Nanobody mutations against an IS30-like helix-turn-helix protein

A phenylalanine on a loop near the target's N terminus was the landmark of this site, with side chains from all three nanobody CDRs gathered around it. The target was a transposase IS30-like HTH domain-containing protein from a marine sediment metagenome. Nothing was measured experimentally; all structures and binding effects were computed predictions.

Target sequence: MCHKEKNFLEMKVIIKSEIDEENVNEYINRYLKSRYLKKEDLKRREHTKQKEDLIQQLKKRSNLSKRKIAILIGVNRETVRKASKEPSP

Starting nanobody: QVQLQESGGGSVQPGGSLTLSCAASGYDPLPDYTGWFRQAPGKENEGVAAIRRSDGSTTYADSVKGRFTISRDNAKDTVYLRMNSLKPEDTAIYYCASFIVLRSGRILVPYWGQGTQVTVSS

Backbone model:
Amino acid sequence: MCHKEKNFLEMKVIIKSEIDEENVNEYINRYLKSRYLKKEDLKRREHTKQKEDLIQQLKKRSNLSKRKIAILIGVNRETVRKASKEPSP
Amino acid sequence: QVQLQESGGGSVQPGGSLTLSCAASGYDPLPDYTGWFRQAPGKENEGVAAIRRSDGSTTYADSVKGRFTISRDNAKDTVYLRMNSLKPEDTAIYYCASFIVLRSGRILVPYWGQGTQVTVSS
């Protein structure tokens, strides 16, 4: 099994290039923590930009359906669909 | 969003030295490491060295410890990989990455550079 100590670079065969059901909640928590947000803050008007960005990142980097993303973020599916717009200039 | 631009690759003889640079533009608070990965022909991508954004702590693959040094210049938003005592097995395309280490120890990489070739041959 794993004989690697704590050197995460020696675990390189486990590079996850894609967010999936196994790691998505950790990703969302890290995203929010890095911006000093909690999940409930995404309901607030002043954080709409961060909510839209998080949805875009999940669409870009995950294998999750739009429905599952909508459930995870707490928005309707149409909101997820519209967020497929590319990074604004 | 972050763009990463590598430079400094090239050809050297065994025992030689090179310094790679990775210039970052843009900003994303999410990744907590910047580091280097490499891929030799016919081999899987492997980690080389990484530096943590928050405290500057460094991590190295066993195969490069004592020979390679990762450092950063926050004023230039640039991370360096100084490679000494180069060996033919160091030949690879070197990629800069900005990434997250998950609780499982796995690595999720939202940003990769384009790669720079390092060739070590007689």

Numbering runs sequentially along each chain, not by an antibody scheme. Every mutation was made in the template, the best nanobody so far.

1. Leucine went in place of Pro29, a CDR1 residue resting against the target's helical Ser34 and Arg35. Predicted binding was much weaker. No reliable pose emerged, so I could only infer that proline's compact ring fitted the helix or shaped CDR1.

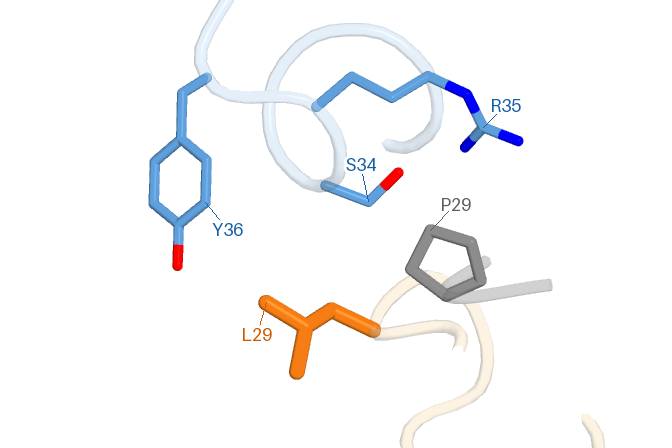
Leucine (orange, new) in place of Pro29 (gray, old), with target Ser34, Arg35 and Tyr36 (blue). The close-ups each come from a single predicted structure, whose polar contacts are dashed; the discussion ignores those that don't recur across predictions.

2. This mutant had isoleucine in place of Leu102, which lay in CDR3 against target Asn23 and Glu26. By the model's reckoning, it bound more weakly than the template. Isoleucine kept both partners and framework Trp112 reached target Ile15, so the contacts did not explain the loss.

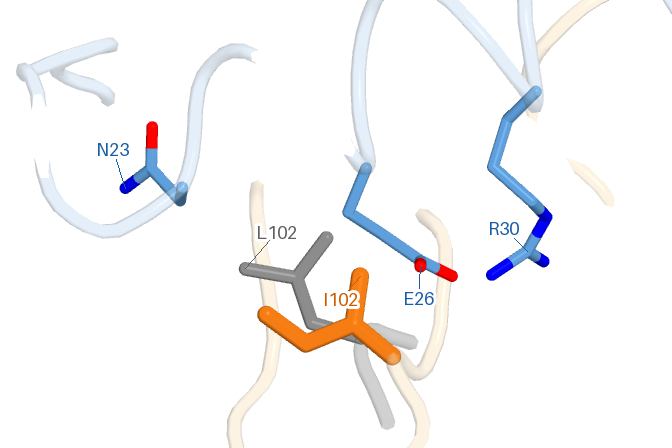
Isoleucine in place of Leu102, with target Asn23, Glu26 and Arg30.

3. CDR3 received phenylalanine in place of Leu108, which touched target Ser17, Ile19 and Tyr27, and isoleucine in place of Tyr111, which grazed target Arg61. The outcome was a predicted loss of binding. Phe108 added Arg61 to its partners and Ile111 still grazed it, but binder Ile100 left target Tyr27, and binder Arg106 lost its salt bridge to target Glu22. This pair alone could not assign blame.

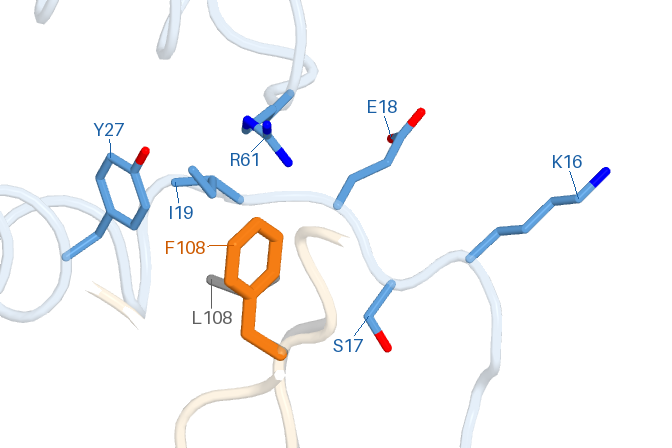
Phenylalanine in place of Leu108, with target Ser17, Ile19, Tyr27 and Arg61.

4. Tryptophan went in place of both Tyr33 in CDR1 and Ile107 in CDR3, two neighbours of target Phe8. The pair was predicted to lower affinity. Both indoles touched Phe8, and Trp107 also reached target Leu9, Ile15 and Ser17, but the binder's salt bridge to Glu22 disappeared. The added bulk may have displaced CDR3.

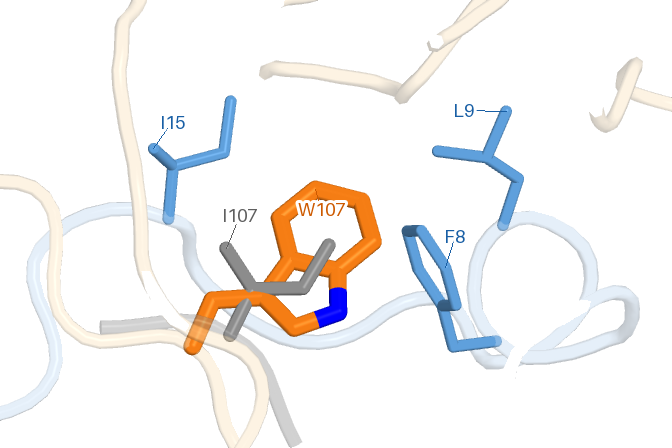
Tryptophan in place of Ile107, with target Phe8, Leu9 and Ile15.

5. Serine was put in place of Pro29, beside target Ser34 and Arg35. Modelled binding was weaker. Serine hydrogen-bonded to the Ser34 backbone, which apparently did not repay the lost packing and rigidity.

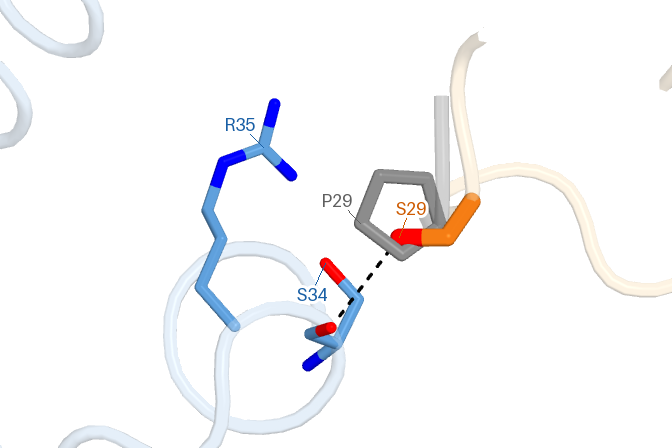
Serine in place of Pro29, with target Ser34 and Arg35.

6. Serine in place of Pro29, at the same target helix, came with glycine in place of Tyr111, at the edge of target Arg61. The model made this a far weaker binder than the template, with no dependable pose. Serine alone had cost less, suggesting that Tyr111 mattered despite its scant contact, perhaps by supporting CDR3.

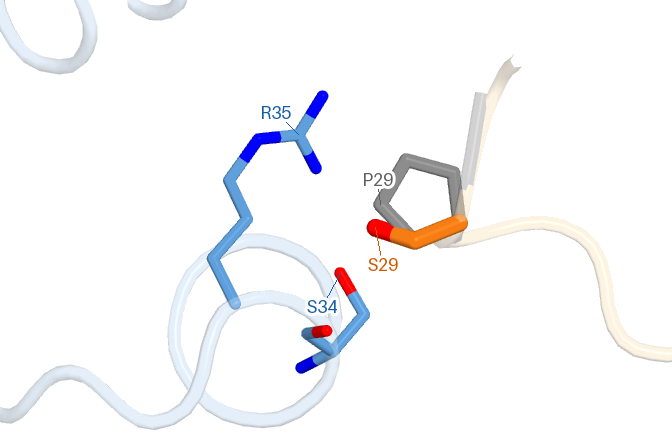
Serine in place of Pro29, laid onto the template pose, with target Ser34 and Arg35.

7. CDR1 took phenylalanine in place of Leu30, which touched target Tyr27 and Arg30, and aspartate in place of Tyr33, which touched target Phe8. The result was a large predicted loss of binding. The model could not place the nanobody convincingly. A carboxylate against Phe8 seemed a likely penalty, though neither mutation was isolated.

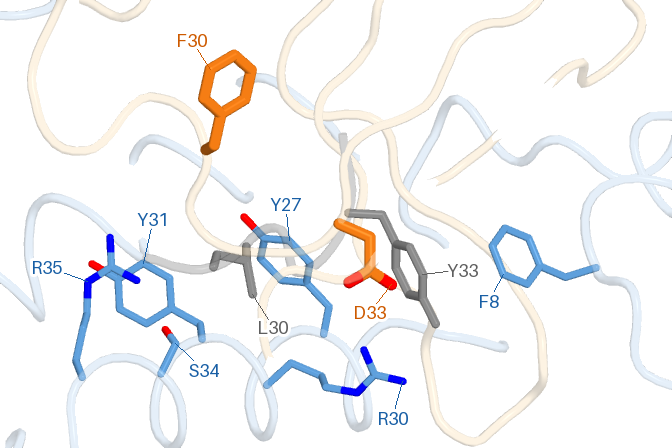
Phenylalanine and aspartate in place of Leu30 and Tyr33, laid onto the template pose, with target Phe8, Tyr27 and Arg30.

8. Alanine went in place of Gly105, a CDR3 residue that only brushed target Phe8 and Met11. It was predicted to lower affinity sharply, and the pose became uncertain. I suspected that the loop needed glycine's backbone angles or had no room for a methyl group.

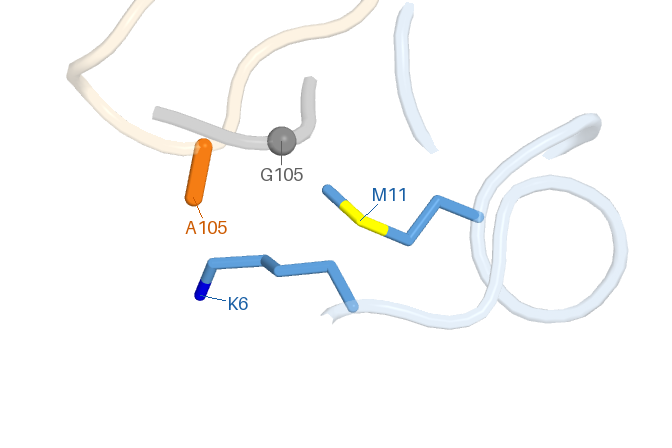
Alanine in place of Gly105, with target Lys6 and Met11.

9. Serine stood in place of Asp32, the CDR1 salt-bridge partner of target Arg30. Computed binding was weaker. Serine hardly reached the arginine, so the missing charge pair was the probable cause.

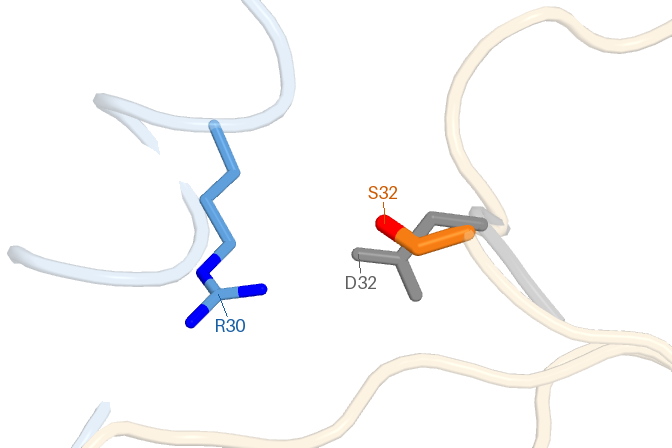
Serine in place of Asp32, with target Arg30.

10. Arginine went in place of Pro29, against target Ser34 and Arg35. The model judged this a much weaker binder than the template and found no trustworthy pose. Besides losing the ring, the mutant plausibly suffered repulsion from Arg35.

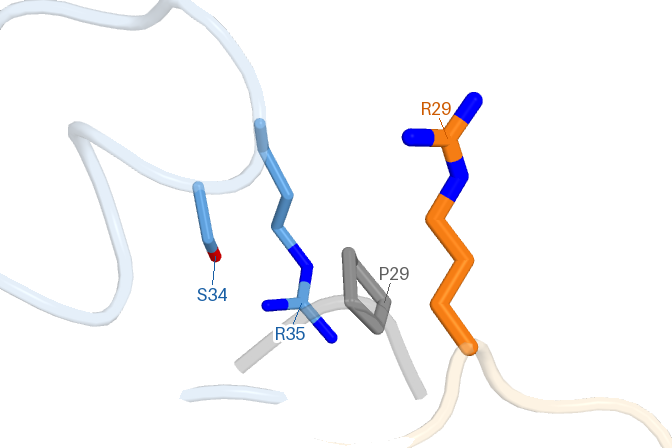
Arginine in place of Pro29, laid onto the template pose, with target Ser34 and Arg35.

11. Glycine in place of Leu102, which touched target Asn23 and Glu26, accompanied aspartate in place of Ile107, which touched target Phe8. The predicted outcome was a large loss of binding. No credible complex remained to inspect, but removing two hydrophobic side chains probably stripped CDR3 of important packing.

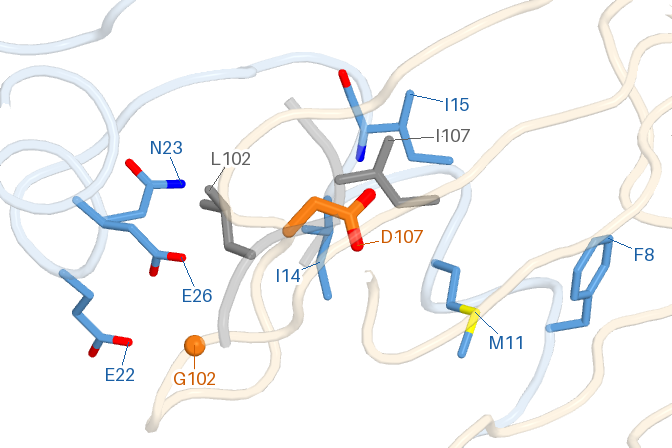
Glycine and aspartate in place of Leu102 and Ile107, with target Phe8, Ile15, Asn23 and Glu26.

12. Phenylalanine alone went in place of Leu108, among target Ser17, Ile19 and Tyr27. It was predicted to enhance affinity, and this mutant became the template. The ring met target Glu18, Ile19, Tyr27 and Arg61, apparently filling that space better. Binder Ile107 gained packing with target Val13 and a backbone hydrogen bond with Ile14, while binder Trp112 reached Ile15. Binder Asp62 lost its hydrogen bond to target Glu10, and Ile100 again left Tyr27. The comparison implicated isoleucine at 111 in the third mutant's loss.

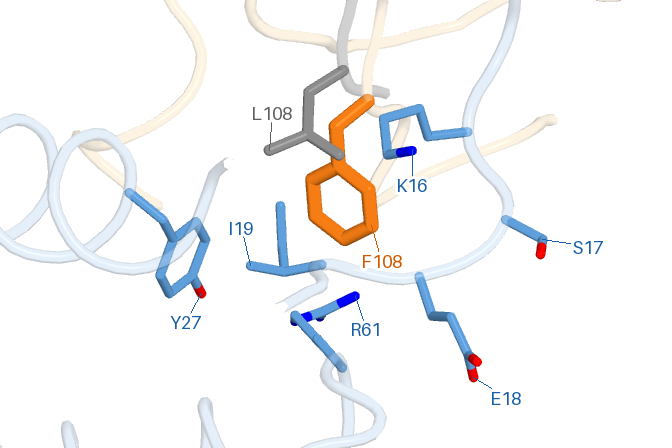
Phenylalanine in place of Leu108, with target Glu18, Ile19, Tyr27 and Arg61.

13. Threonine went in place of Arg52, a CDR2 residue without a lasting target contact, and histidine in place of Arg106, now against target Ile14 and Lys16. Predicted binding was stronger, and both were carried forward. Thr52 found no regular partner, while His106 kept both of arginine's. A largely neutral ring may have relieved repulsion from Lys16, although the mutations were not tested separately.

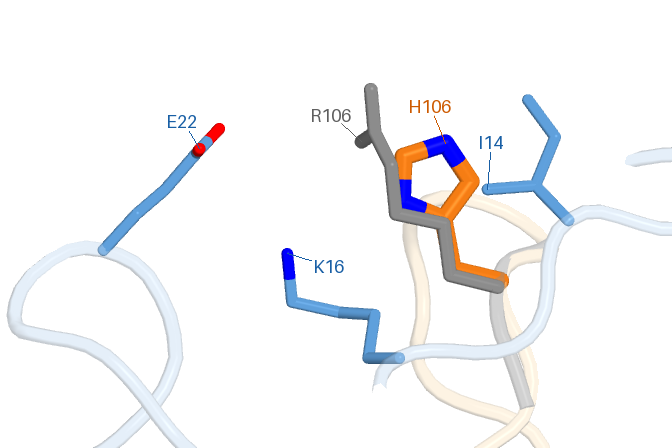
Histidine in place of Arg106, with target Ile14, Lys16 and Glu22.

14. Valine in place of Pro29, against target Ser34 and Arg35, came with leucine in place of Gly105, which skimmed target Phe8. By the model's estimate, this bound far more weakly than the template. Leu105 reached target Met11 and paired with the Ile14 backbone, but Val29 left the helix and binder Asp28 lost its salt bridge to Arg35. Either mutation could have distorted its loop.

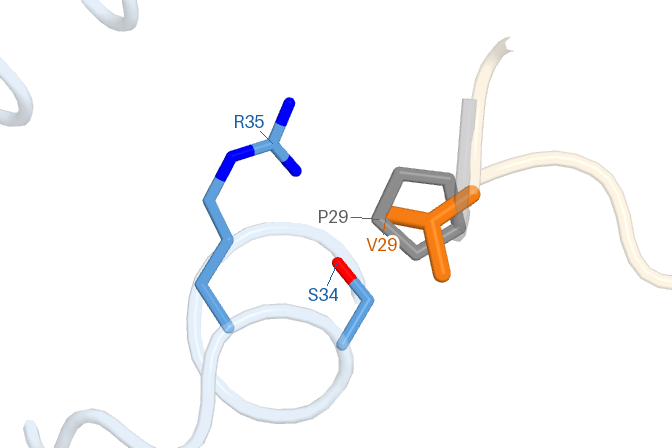
Valine in place of Pro29, with target Ser34 and Arg35.

15. CDR3 took phenylalanine in place of Leu102, against target Asn23 and Glu26, and glutamine in place of Pro110, by now only grazing target Arg61. The outcome was a predicted gain in binding, and both entered the template. Phe102 extended its packing to target Ile19 and Tyr27. Gln110 hydrogen-bonded to Tyr27 and, through its backbone, to Arg61, while binder Ile100 returned to Tyr27. Fuller enclosure of that tyrosine probably helped, though neither mutation could take sole credit.

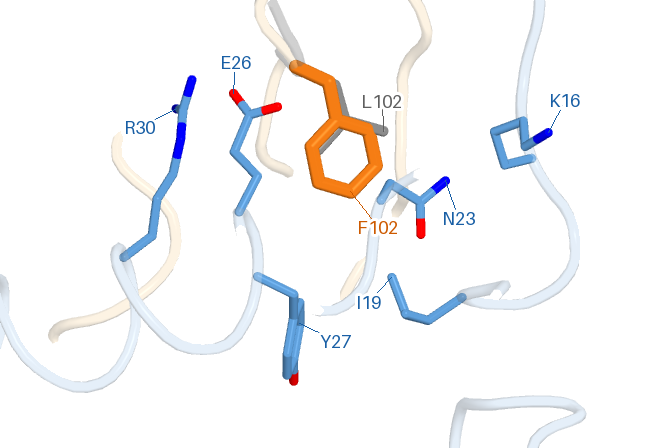
Phenylalanine in place of Leu102, with target Ile19, Asn23, Glu26 and Tyr27.

16. CDR2 received arginine in place of the unengaged Thr52 and tryptophan in place of Thr59, which touched target Phe8 and Leu9 and hydrogen-bonded to the Lys6 backbone. The pair was predicted to roughly preserve affinity, and the template stayed unchanged. Trp59 lay against target Glu5 and Phe8, and Arg52 brushed Glu5. The new packing may have offset the lost Lys6 and Leu9 contacts.

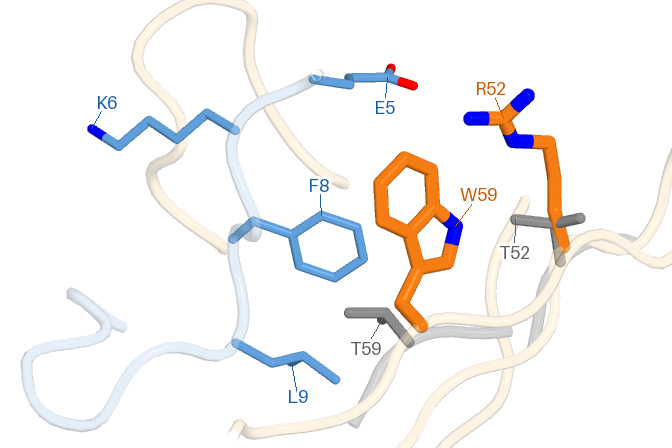
Arginine and tryptophan in place of Thr52 and Thr59, with target Glu5, Lys6, Phe8 and Leu9.

17. Tryptophan alone went in place of Ile107, which sat among target Phe8, Val13 and Ile15 and paired with the backbone of Ile14 and Lys16. Modelled binding was weaker. The indole kept those contacts and added target Met11, but the pose moved, separating binder Tyr33 from Phe8, Glu44 from target Lys12, and Thr59 from target Leu9. It was probably too bulky, consistent with the fourth mutant.

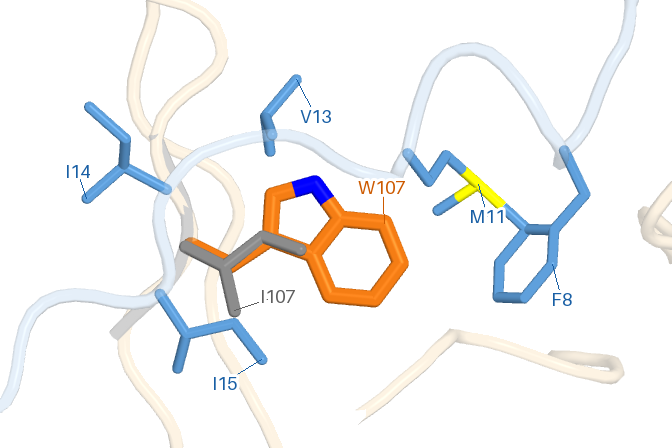
Tryptophan in place of Ile107, with target Phe8, Met11, Val13 and Ile15.

18. Phenylalanine went in place of Leu30, against target Tyr27, Arg30 and Tyr31, and glycine in place of Tyr33, against target Glu5 and Phe8. The model rated this a far weaker binder than the template. Gly33 held no stable contact, Phe30 missed Tyr31, and binder Pro29 came off target Arg35. Losing the ring against Phe8 was a plausible cause, but the seventh mutant had also carried Phe30, so the blame stayed unresolved.

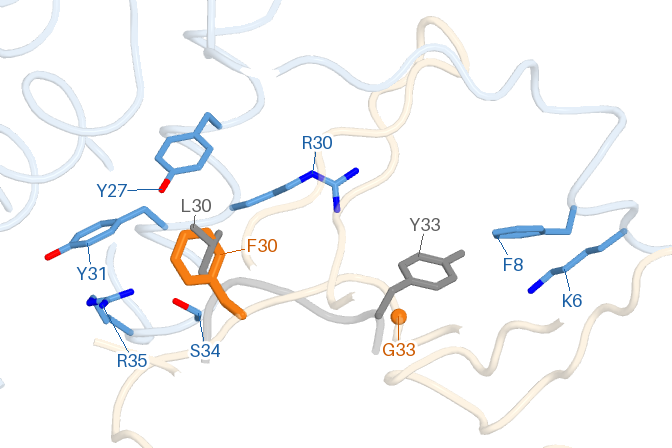
Phenylalanine and glycine in place of Leu30 and Tyr33, with target Phe8, Tyr27, Arg30 and Tyr31.

The best design was the fifteenth mutant, carrying Thr52, Phe102, His106, Phe108 and Gln110. It had a confidently modelled interface and was predicted to bind far better than the start.

Final nanobody: QVQLQESGGGSVQPGGSLTLSCAASGYDPLPDYTGWFRQAPGKENEGVAAITRSDGSTTYADSVKGRFTISRDNAKDTVYLRMNSLKPEDTAIYYCASFIVFRSGHIFVQYWGQGTQVTVSS

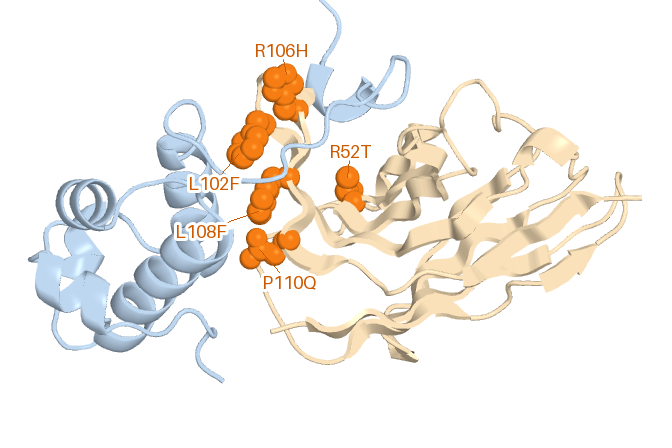
The whole final complex, with the target pale blue, the nanobody pale orange and side chains differing from the start as orange spheres.

The predictions favored a binder whose CDR3 carried most of the interface. That meant aromatic rings at 102 and 108 against target Ile19 and Tyr27, and a hydrogen-bonding residue at 110 beside Tyr27 and Arg61. They favored a medium-sized hydrophobic residue at 107, paired with the backbone of target Ile14 and Lys16, and probably little positive charge at 106. In CDR1, the preferred arrangement kept Asp28 and Pro29 at target Arg35, Leu30 on the helix, Tyr33 against target Phe8 and, at least in the starting pose, an acid at 32. The changes to avoid were replacing Pro29, Gly105 or Tyr111, altering Leu30 and Tyr33 together, and putting isoleucine at 102 or tryptophan at 107, even where the mutation brought extra contacts.